The target is a protein-tyrosine-phosphatase, an enzyme that removes phosphate from tyrosine side chains. The binder meets it at a mostly helical surface that includes a short stretch of strand.

Target sequence: MKKILVVCMGNICRSPTGEAVLRKKAQLMDINVTVDSAGTIGFHQGNPPDSRSKSAGEKRGYSFKGITSRKVVDKDFEEFDLILAADKANLDDLMRQCPAHLQYKLALFLSFGESQYQEIPDPYYGEGNGFELVLDLIEESSDAILNSI

Starting minibinder, 92 residues: SLSPRPRAPFNRFKLAYLKYILEMAKEFGKDAEQARQVLAGYRFAAREAGSRRLLRVVERLQRLLEEKDRAGEFGRRTYERFIRILEEAQRQ

Co-folded model of the target and the binder:
């Protein structure tokens, strides 16, 4: 069984959405995976997903049940098979923490899709349009990710 | 799910990310042992995926690494050669 970790900065907007979407699509495709999410910082530790991200995702049928913010820990690099960063800053932070022999597990979330975007935009400071864009990008790349494993 | 051969997108992803990782290692001045560990991880991944193409490229980089390290010449120029080899491989 593949284990996938989705990572953004705060683990309240982009990475919970990635977790929820990947989990739902894997279930629909009958693909056996474990999905979790985490942040590069622990500022939001223990908090639920951002209500705007959650609302937008739930309207599309995704469940955020049980998702709470946590920071990436060293054990994650051993336990997960694929670690997907929301943006290049997140990827750089992961590269600095990840043991060199495990860095092959790291990639950008959107590198699997055909989108012109290389990075998932951070919707945190924006209005509702940003949350729909994040979902569109994550949905498209999630199909490609699940077909690649 | 069993896949007896690696898919072309997989090879392109792994080559591109190995190049990116080595670009960053170059910029941070990572030593030969750190580069050795990165390449060992990619060799493992290539074998697990059954990718002969990725395996050949990684093993070429490993040989160059060992040559330069033994000669006491490992450094920024070695990374530049890694990157050129990866760029050539991506064009094939």
């Amino acid at each position: 069984m593949k284990k996938i970790l989705v990572v953004c900065m705060g683990n309240i907007c982009r990475s919970p959405t990635g977790e929820a979407v990947l989990r739902k699509k894997a279930q629909l495709m009958d693909i056996n995976v474990t999905v979790d999410s985490a942040g590069t910082i622990g500022f939001h530790q223990g908090n639920p997903p951002d209500s705007r991200s959650k609302s937008a995702g739930e309207k599309r049928g995704y469940s955020f049940k049980g998702i709470t913010s946590r920071k990436v820990v060293d054990k994650d690099f051993e336990e997960f098979d694929l670690i997907l960063a929301a943006d290049k800053a997140n990827l750089d932070d992961l590269m600095r923490q990840c043991p060199a022999h495990l860095q092959y597990k790291l990639a950008l979330f959107l590198s699997f899709g055909e989108s012109q975007y290389q990075e998932i935009p951070d919707p945190y400071y924006g209005e509702g349009n940003g949350f729909e864009l994040v979902l569109d990008l994550i949905e498209e790349s999630s199909d490609a990710i699940l077909n690649s494993i | 799910s069993l896949s007896p051969r690696p898919r072309a997108p997989f090879n392109r992803f792994k080559l591109a990310y190995l190049k990116y990782i080595l670009e960053m290692a170059k910029e941070f001045g990572k030593d030969a042992e750190q580069a050795r560990q990165v390449l060992a991880g990619y060799r493992f991944a290539a074998r697990e995926a059954g990718s002969r193409r990725l395996l050949r490229v990684v093993e070429r980089l490993q040989r160059l690494l060992e040559e330069k390290d033994r000669a006491g010449e490992f450094g920024r120029r070695t990374y530049e050669r890694f990157i050129r080899i990866l760029e050539e491989a991506q064009r094939q």

The binder's first helix lies across target residues Leu91, Asp92 and Met95 and extends to Ala107, Ser111 and Phe112. Its second helix covers the target's Ala100, His101 and Tyr104. All structures and binding outcomes here are computed, not measured. Each candidate makes one replacement in the incumbent, the best binder so far.

## Candidate 1: Ile21 to His

Ile21, in the first helix, rests against the target's Met95. With His there, the candidate scores below the incumbent. It has no reliable pose from which to read contacts, but a polar ring is plausibly a poor partner for methionine.

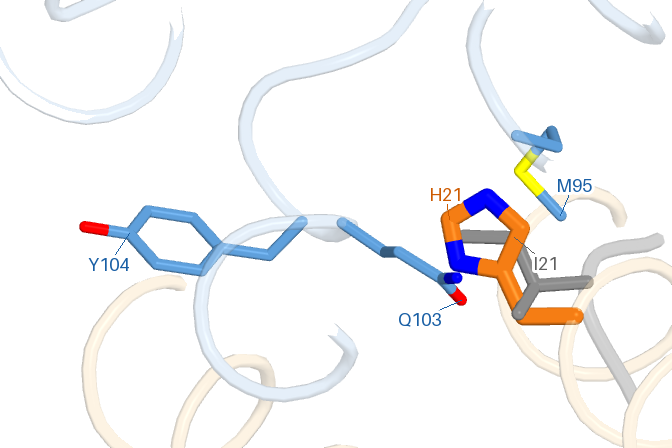
Ile21 to His, with the old side chain in gray, the new in orange, and target residues Met95, Gln103 and Tyr104 in blue. Dashes in these pictures mark polar contacts in a single prediction; the discussion ignores those that don't recur across predictions.

## Candidate 2: Val38 to Phe

Val38, in the second helix, touches the target's Ala100. The Phe variant is predicted to bind more weakly. Its placement is uncertain, though the ring may need more room than this spot offers.

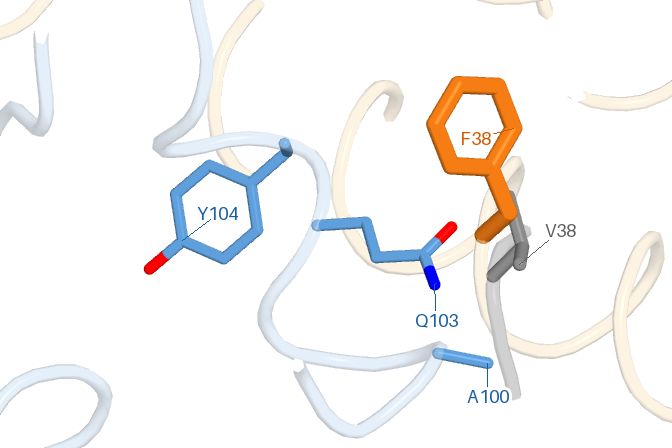
Val38 to Phe, with target residues Ala100, Gln103 and Tyr104.

## Candidate 3: Gly41 to Glu

Gly41, in the second helix, just grazes the target's His101 and Tyr104. Glu scores far below the incumbent and yields no dependable pose. Glycine lets helices approach closely, so a long, charged side chain may hold the surfaces apart.

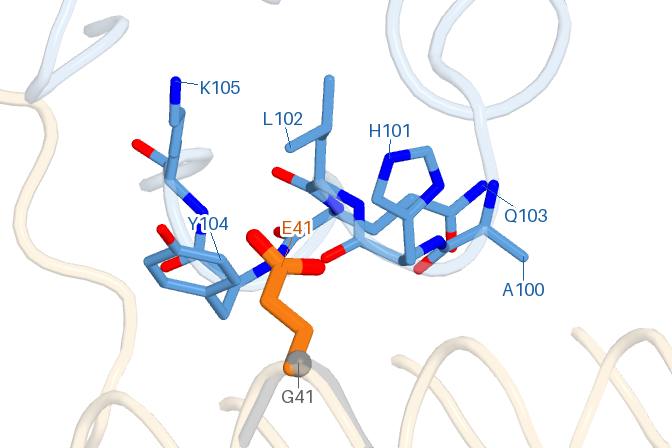
Gly41 to Glu, overlaid on the incumbent's pose, with target residues Ala100 through Lys105.

## Candidate 4: Arg7 to Leu

Arg7 sits in a loop without lasting target contact. Replacing it with Leu leaves predicted binding essentially unchanged. Leu also finds no steady partner, and the incumbent stays.

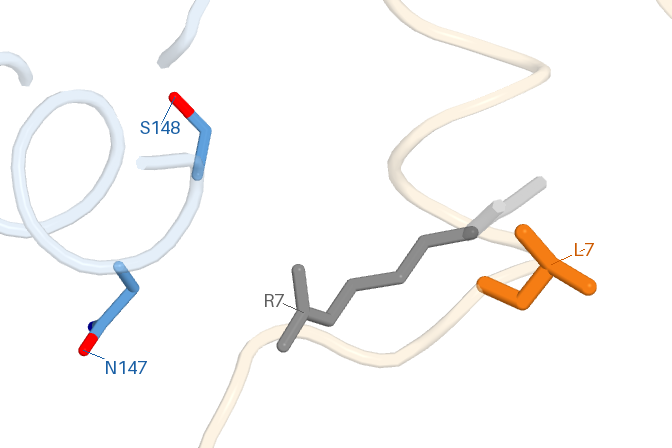
Arg7 to Leu, with target residues Asn147 and Ser148.

## Candidate 5: Gln37 to Tyr

Gln37, in the second helix, lies against the target's Ala100 and His101. Weaker binding is predicted with Tyr. The complex cannot be modelled with confidence; perhaps a rigid ring fits less easily than flexible glutamine.

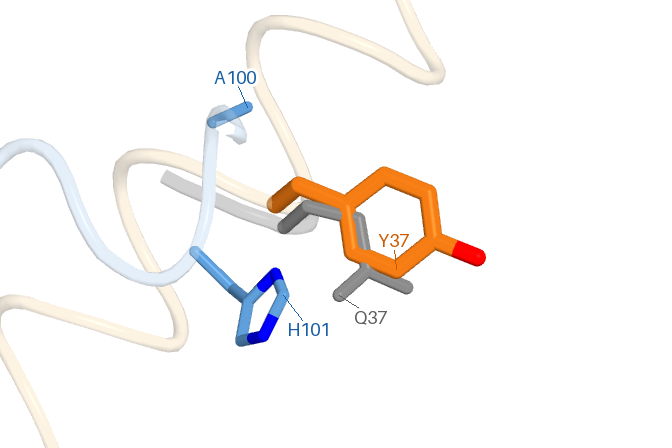
Gln37 to Tyr, with target residues Ala100 and His101.

## Candidate 6: Tyr17 to Met

Tyr17, in the first helix, touches the target's Ala107 and Ser111 and hydrogen-bonds to both Ser111 and the Leu108 backbone. The Met candidate scores far above the incumbent and takes its place.

Met17 loses those hydrogen bonds, keeps the Ala107 contact and reaches the target's Leu91. A flexible, nonpolar chain probably suits this hydrophobic patch better. Interface hydrogen bonds can be worth little, since their partners must first give up bonds to water.

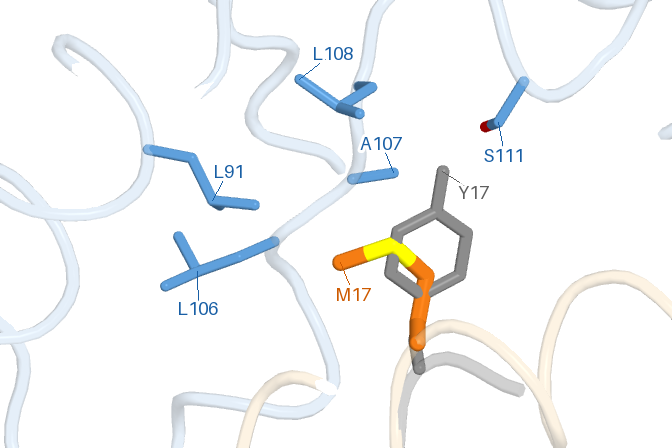
Tyr17 to Met, with target residues Leu91, Leu106, Ala107, Leu108 and Ser111.

## Candidate 7: Met24 to Lys

Met24, in the first helix, leans on the target's Met95. With Lys, the design is predicted to bind more tightly and becomes the incumbent.

Lys24 keeps that contact and adds packing and a salt bridge with the target's Asp92. Lysine's hydrocarbon stem and positive tip suit these neighboring nonpolar and acidic residues, though either packing or charge could explain the gain.

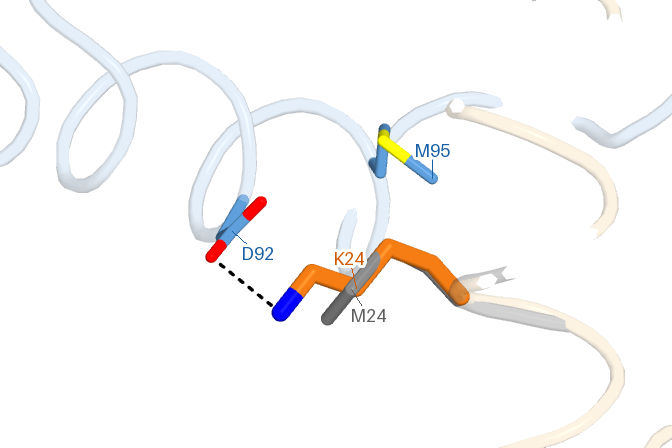
Met24 to Lys, with target residues Asp92 and Met95.

## Candidate 8: Pro6 to Gln

Pro6 is a loop residue with no stable hold on the target. Gln scores about level with the incumbent and is not kept. It hydrogen-bonds to the backbone of the target's Asn147, apparently to little benefit.

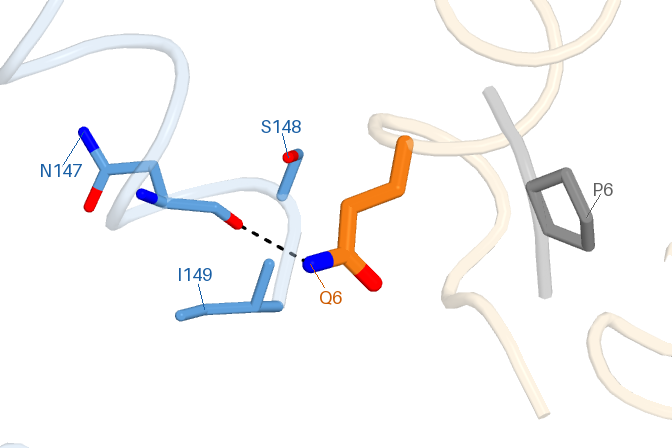
Pro6 to Gln, with the incumbent overlaid on the new pose beside target residues Asn147, Ser148 and Ile149.

## Candidate 9: Phe13 to Arg

In the incumbent, Phe13 of the first helix touches the target's Phe112. Tighter binding is predicted for Arg, and the replacement is carried forward.

Arg13 lies against the target's Ser111 and Phe112, while binder Met17 loses touch with target Ala107. Arginine may suit this end of the interface because it can pack beside an aromatic ring while keeping its charge near water.

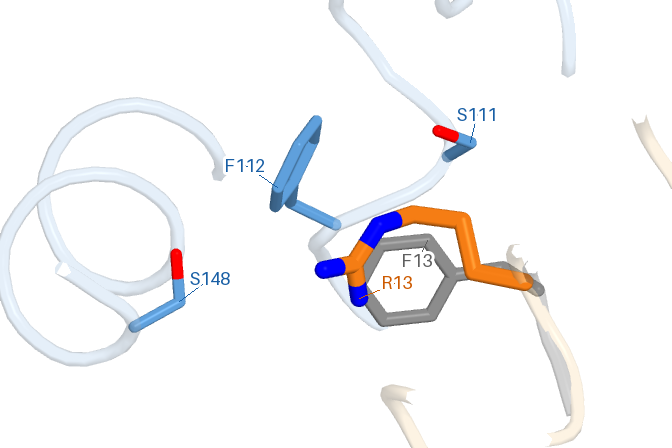
Phe13 to Arg, with target residues Ser111, Phe112 and Ser148.

## Candidate 10: Lys24 to Phe

Lys24 forms a salt bridge with the target's Asp92 and touches its Met95. Phe scores much the same, so Lys stays. The ring contacts both residues without any charge, which suggests that reaching both matters more than the salt bridge itself.

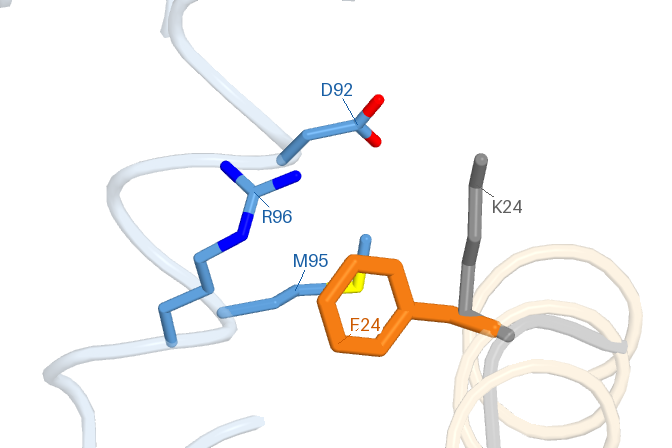
Lys24 to Phe, with target residues Asp92, Met95 and Arg96.

## Candidate 11: Met17 to Glu

Met17 now nestles against the target's Leu91 and Leu106. The Glu candidate is predicted to bind far more weakly. No trustworthy pose emerges, but burying a charge between leucines would likely be costly.

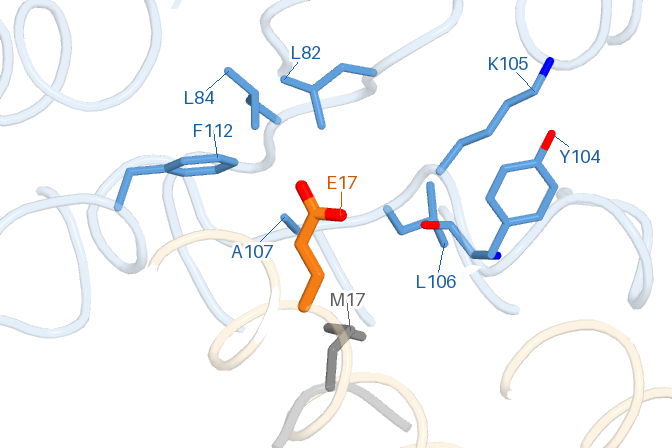
Met17 to Glu, overlaid on the incumbent's pose, with target residues including Leu106, Ala107 and Phe112.

## Candidate 12: Tyr20 to His

Tyr20, in the first helix, spans the target's Leu91, Asp92 and Met95 and hydrogen-bonds to Asp92. His scores far below the incumbent, with its pose unresolved. The smaller ring probably cannot supply both the broad packing and the reach of tyrosine's hydroxyl.

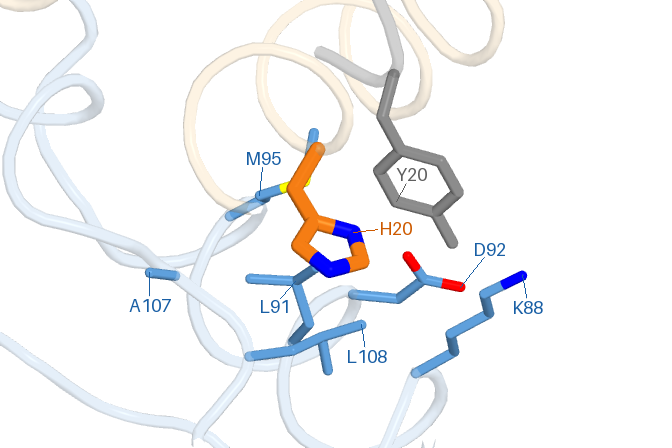
Tyr20 to His, overlaid on the incumbent's pose, with target residues including Leu91, Asp92 and Met95.

## Candidate 13: Arg7 to Thr

Loop residue Arg7 still lacks a consistent target partner. Thr makes no appreciable difference to predicted binding and is set aside. It too forms no lasting contact.

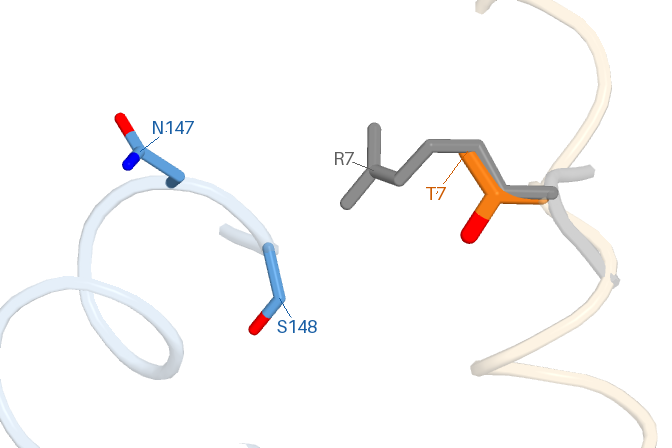
Arg7 to Thr, with target residues Asn147 and Ser148.

## Candidate 14: Phe44 to Ile

Phe44, in the second helix, touches the target's Tyr104. Ile scores on a par with the incumbent, which stays. The contact is lost but seems dispensable, perhaps because binder residues Tyr42 and Ala45 also meet that ring.

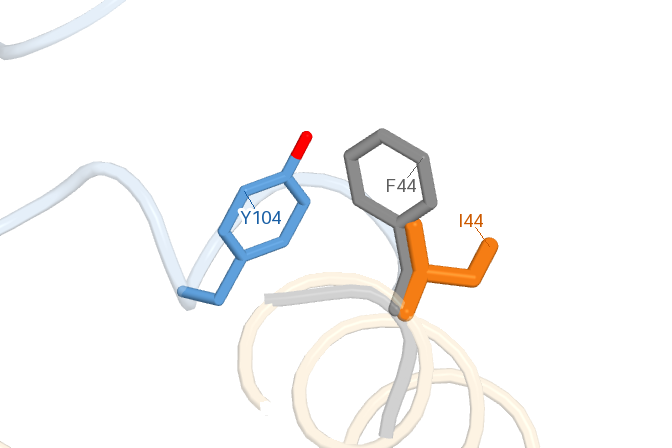
Phe44 to Ile, with target residue Tyr104.

## Candidate 15: Gln34 to Glu

Gln34, in the second helix, only brushes the target's Ala100. Predicted binding is far weaker with Glu, and the binder cannot be placed reliably. So faint a contact does not explain the drop, though the similar shapes make the new charge a suspect.

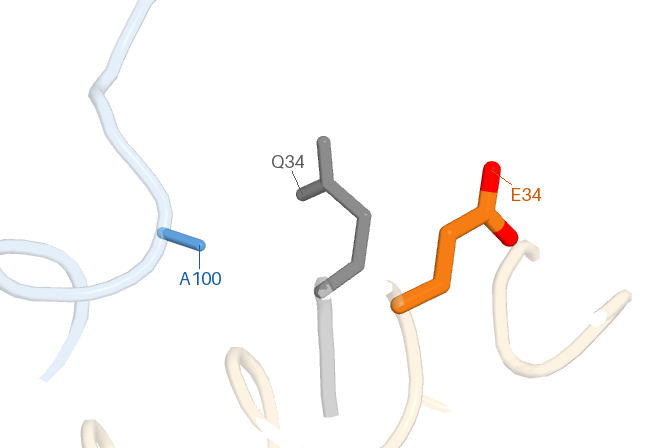
Gln34 to Glu, overlaid on the incumbent's pose, with target residue Ala100.

## Candidate 16: Phe28 to Leu

Phe28, in the first helix, makes no sustained target contact. Leu roughly ties with the incumbent and is not adopted. It also stays unengaged, while binder Arg5 gains a hydrogen bond to the backbone of target Ile149, with no evident payoff.

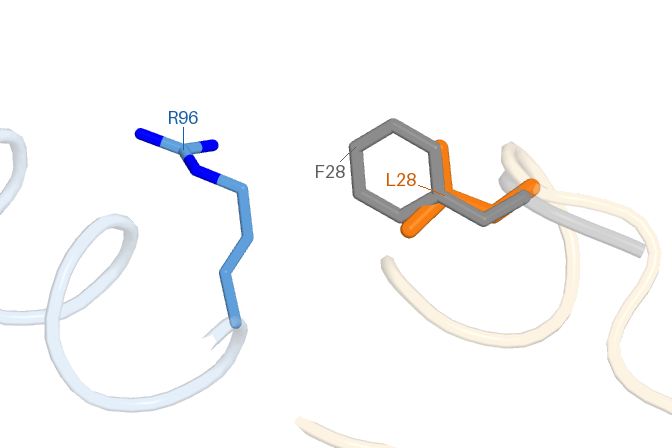
Phe28 to Leu, with target residue Arg96.

## Candidate 17: Arg7 to Leu

Arg7, still without a steady partner, is changed to Leu again, this time in the current incumbent. The two score about alike, and Arg remains. Leu forms no regular contact, consistent with a position outside the interface.

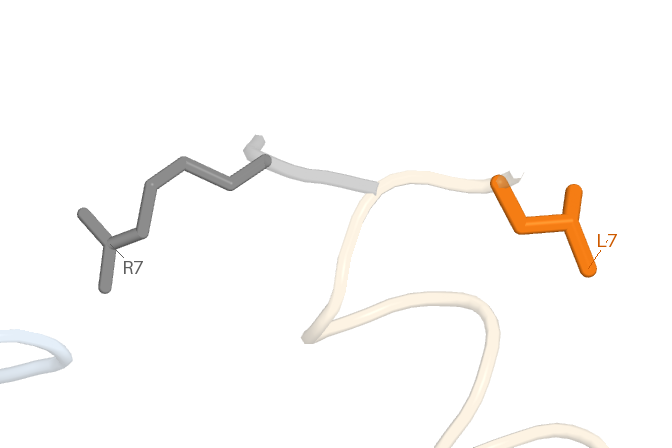
Arg7 to Leu, with the incumbent overlaid on the new pose and no target residue near enough to draw.

## Candidate 18: Ile21 to Tyr

Ile21 now contacts the target's Met95 and Gln103. The Tyr candidate scores far below the incumbent and has no convincing pose. Together with the His result, this suggests that the space suits a compact aliphatic side chain better than a ring bearing polar atoms.

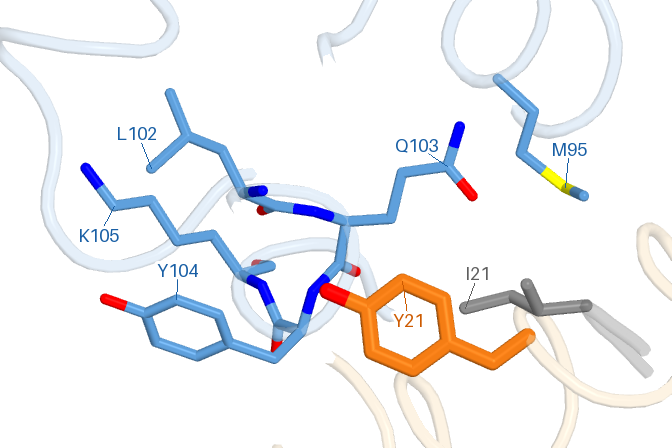
Ile21 to Tyr, overlaid on the incumbent's pose, with target residues including Met95, Gln103 and Tyr104.

## What this target wants

The best design is candidate 9, which combines Tyr17 to Met, Met24 to Lys and Phe13 to Arg. It is predicted to bind far more tightly than the start, and its interface is modelled with confidence.

Final sequence: SLSPRPRAPFNRRKLAMLKYILEKAKEFGKDAEQARQVLAGYRFAAREAGSRRLLRVVERLQRLLEEKDRAGEFGRRTYERFIRILEEAQRQ

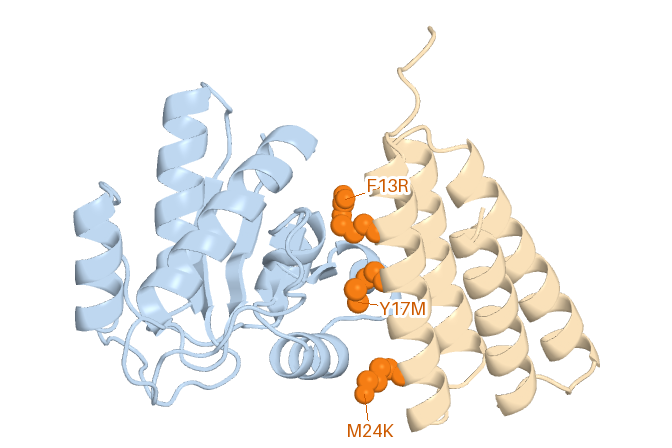
The final complex, with the target in pale blue, the binder in pale orange and side chains that differ from the start as orange spheres.

On the binder's first helix, the predictions favor flexible, nonpolar Met17 against target Leu91 and Leu106, and compact Ile21 against target Met95. They also favor Tyr20, which both packs and hydrogen-bonds, and Arg13 beside target Ser111 and Phe112. Position 24 does best with a side chain reaching target Asp92 as well as Met95, whether Lys or Phe. Binder Lys14 hydrogen-bonds to the target's Tyr104 backbone, but its importance is untested.

On the second helix, the predictions favor keeping small Val38 and Gly41 and neutral Gln34 and Gln37 along target Ala100 and His101. Binder Tyr42 and Ala45, also untested, cover target Tyr104. Binder positions 6, 7, 28 and 44 tolerate the replacements tried without gaining from them.

The predictions argue against Glu at binder positions 17, 34 and 41, the aromatic replacements tried at 21, 37 and 38, and His at 20. Overall, they appear to reward side chains that fit the surface more than added hydrogen bonds.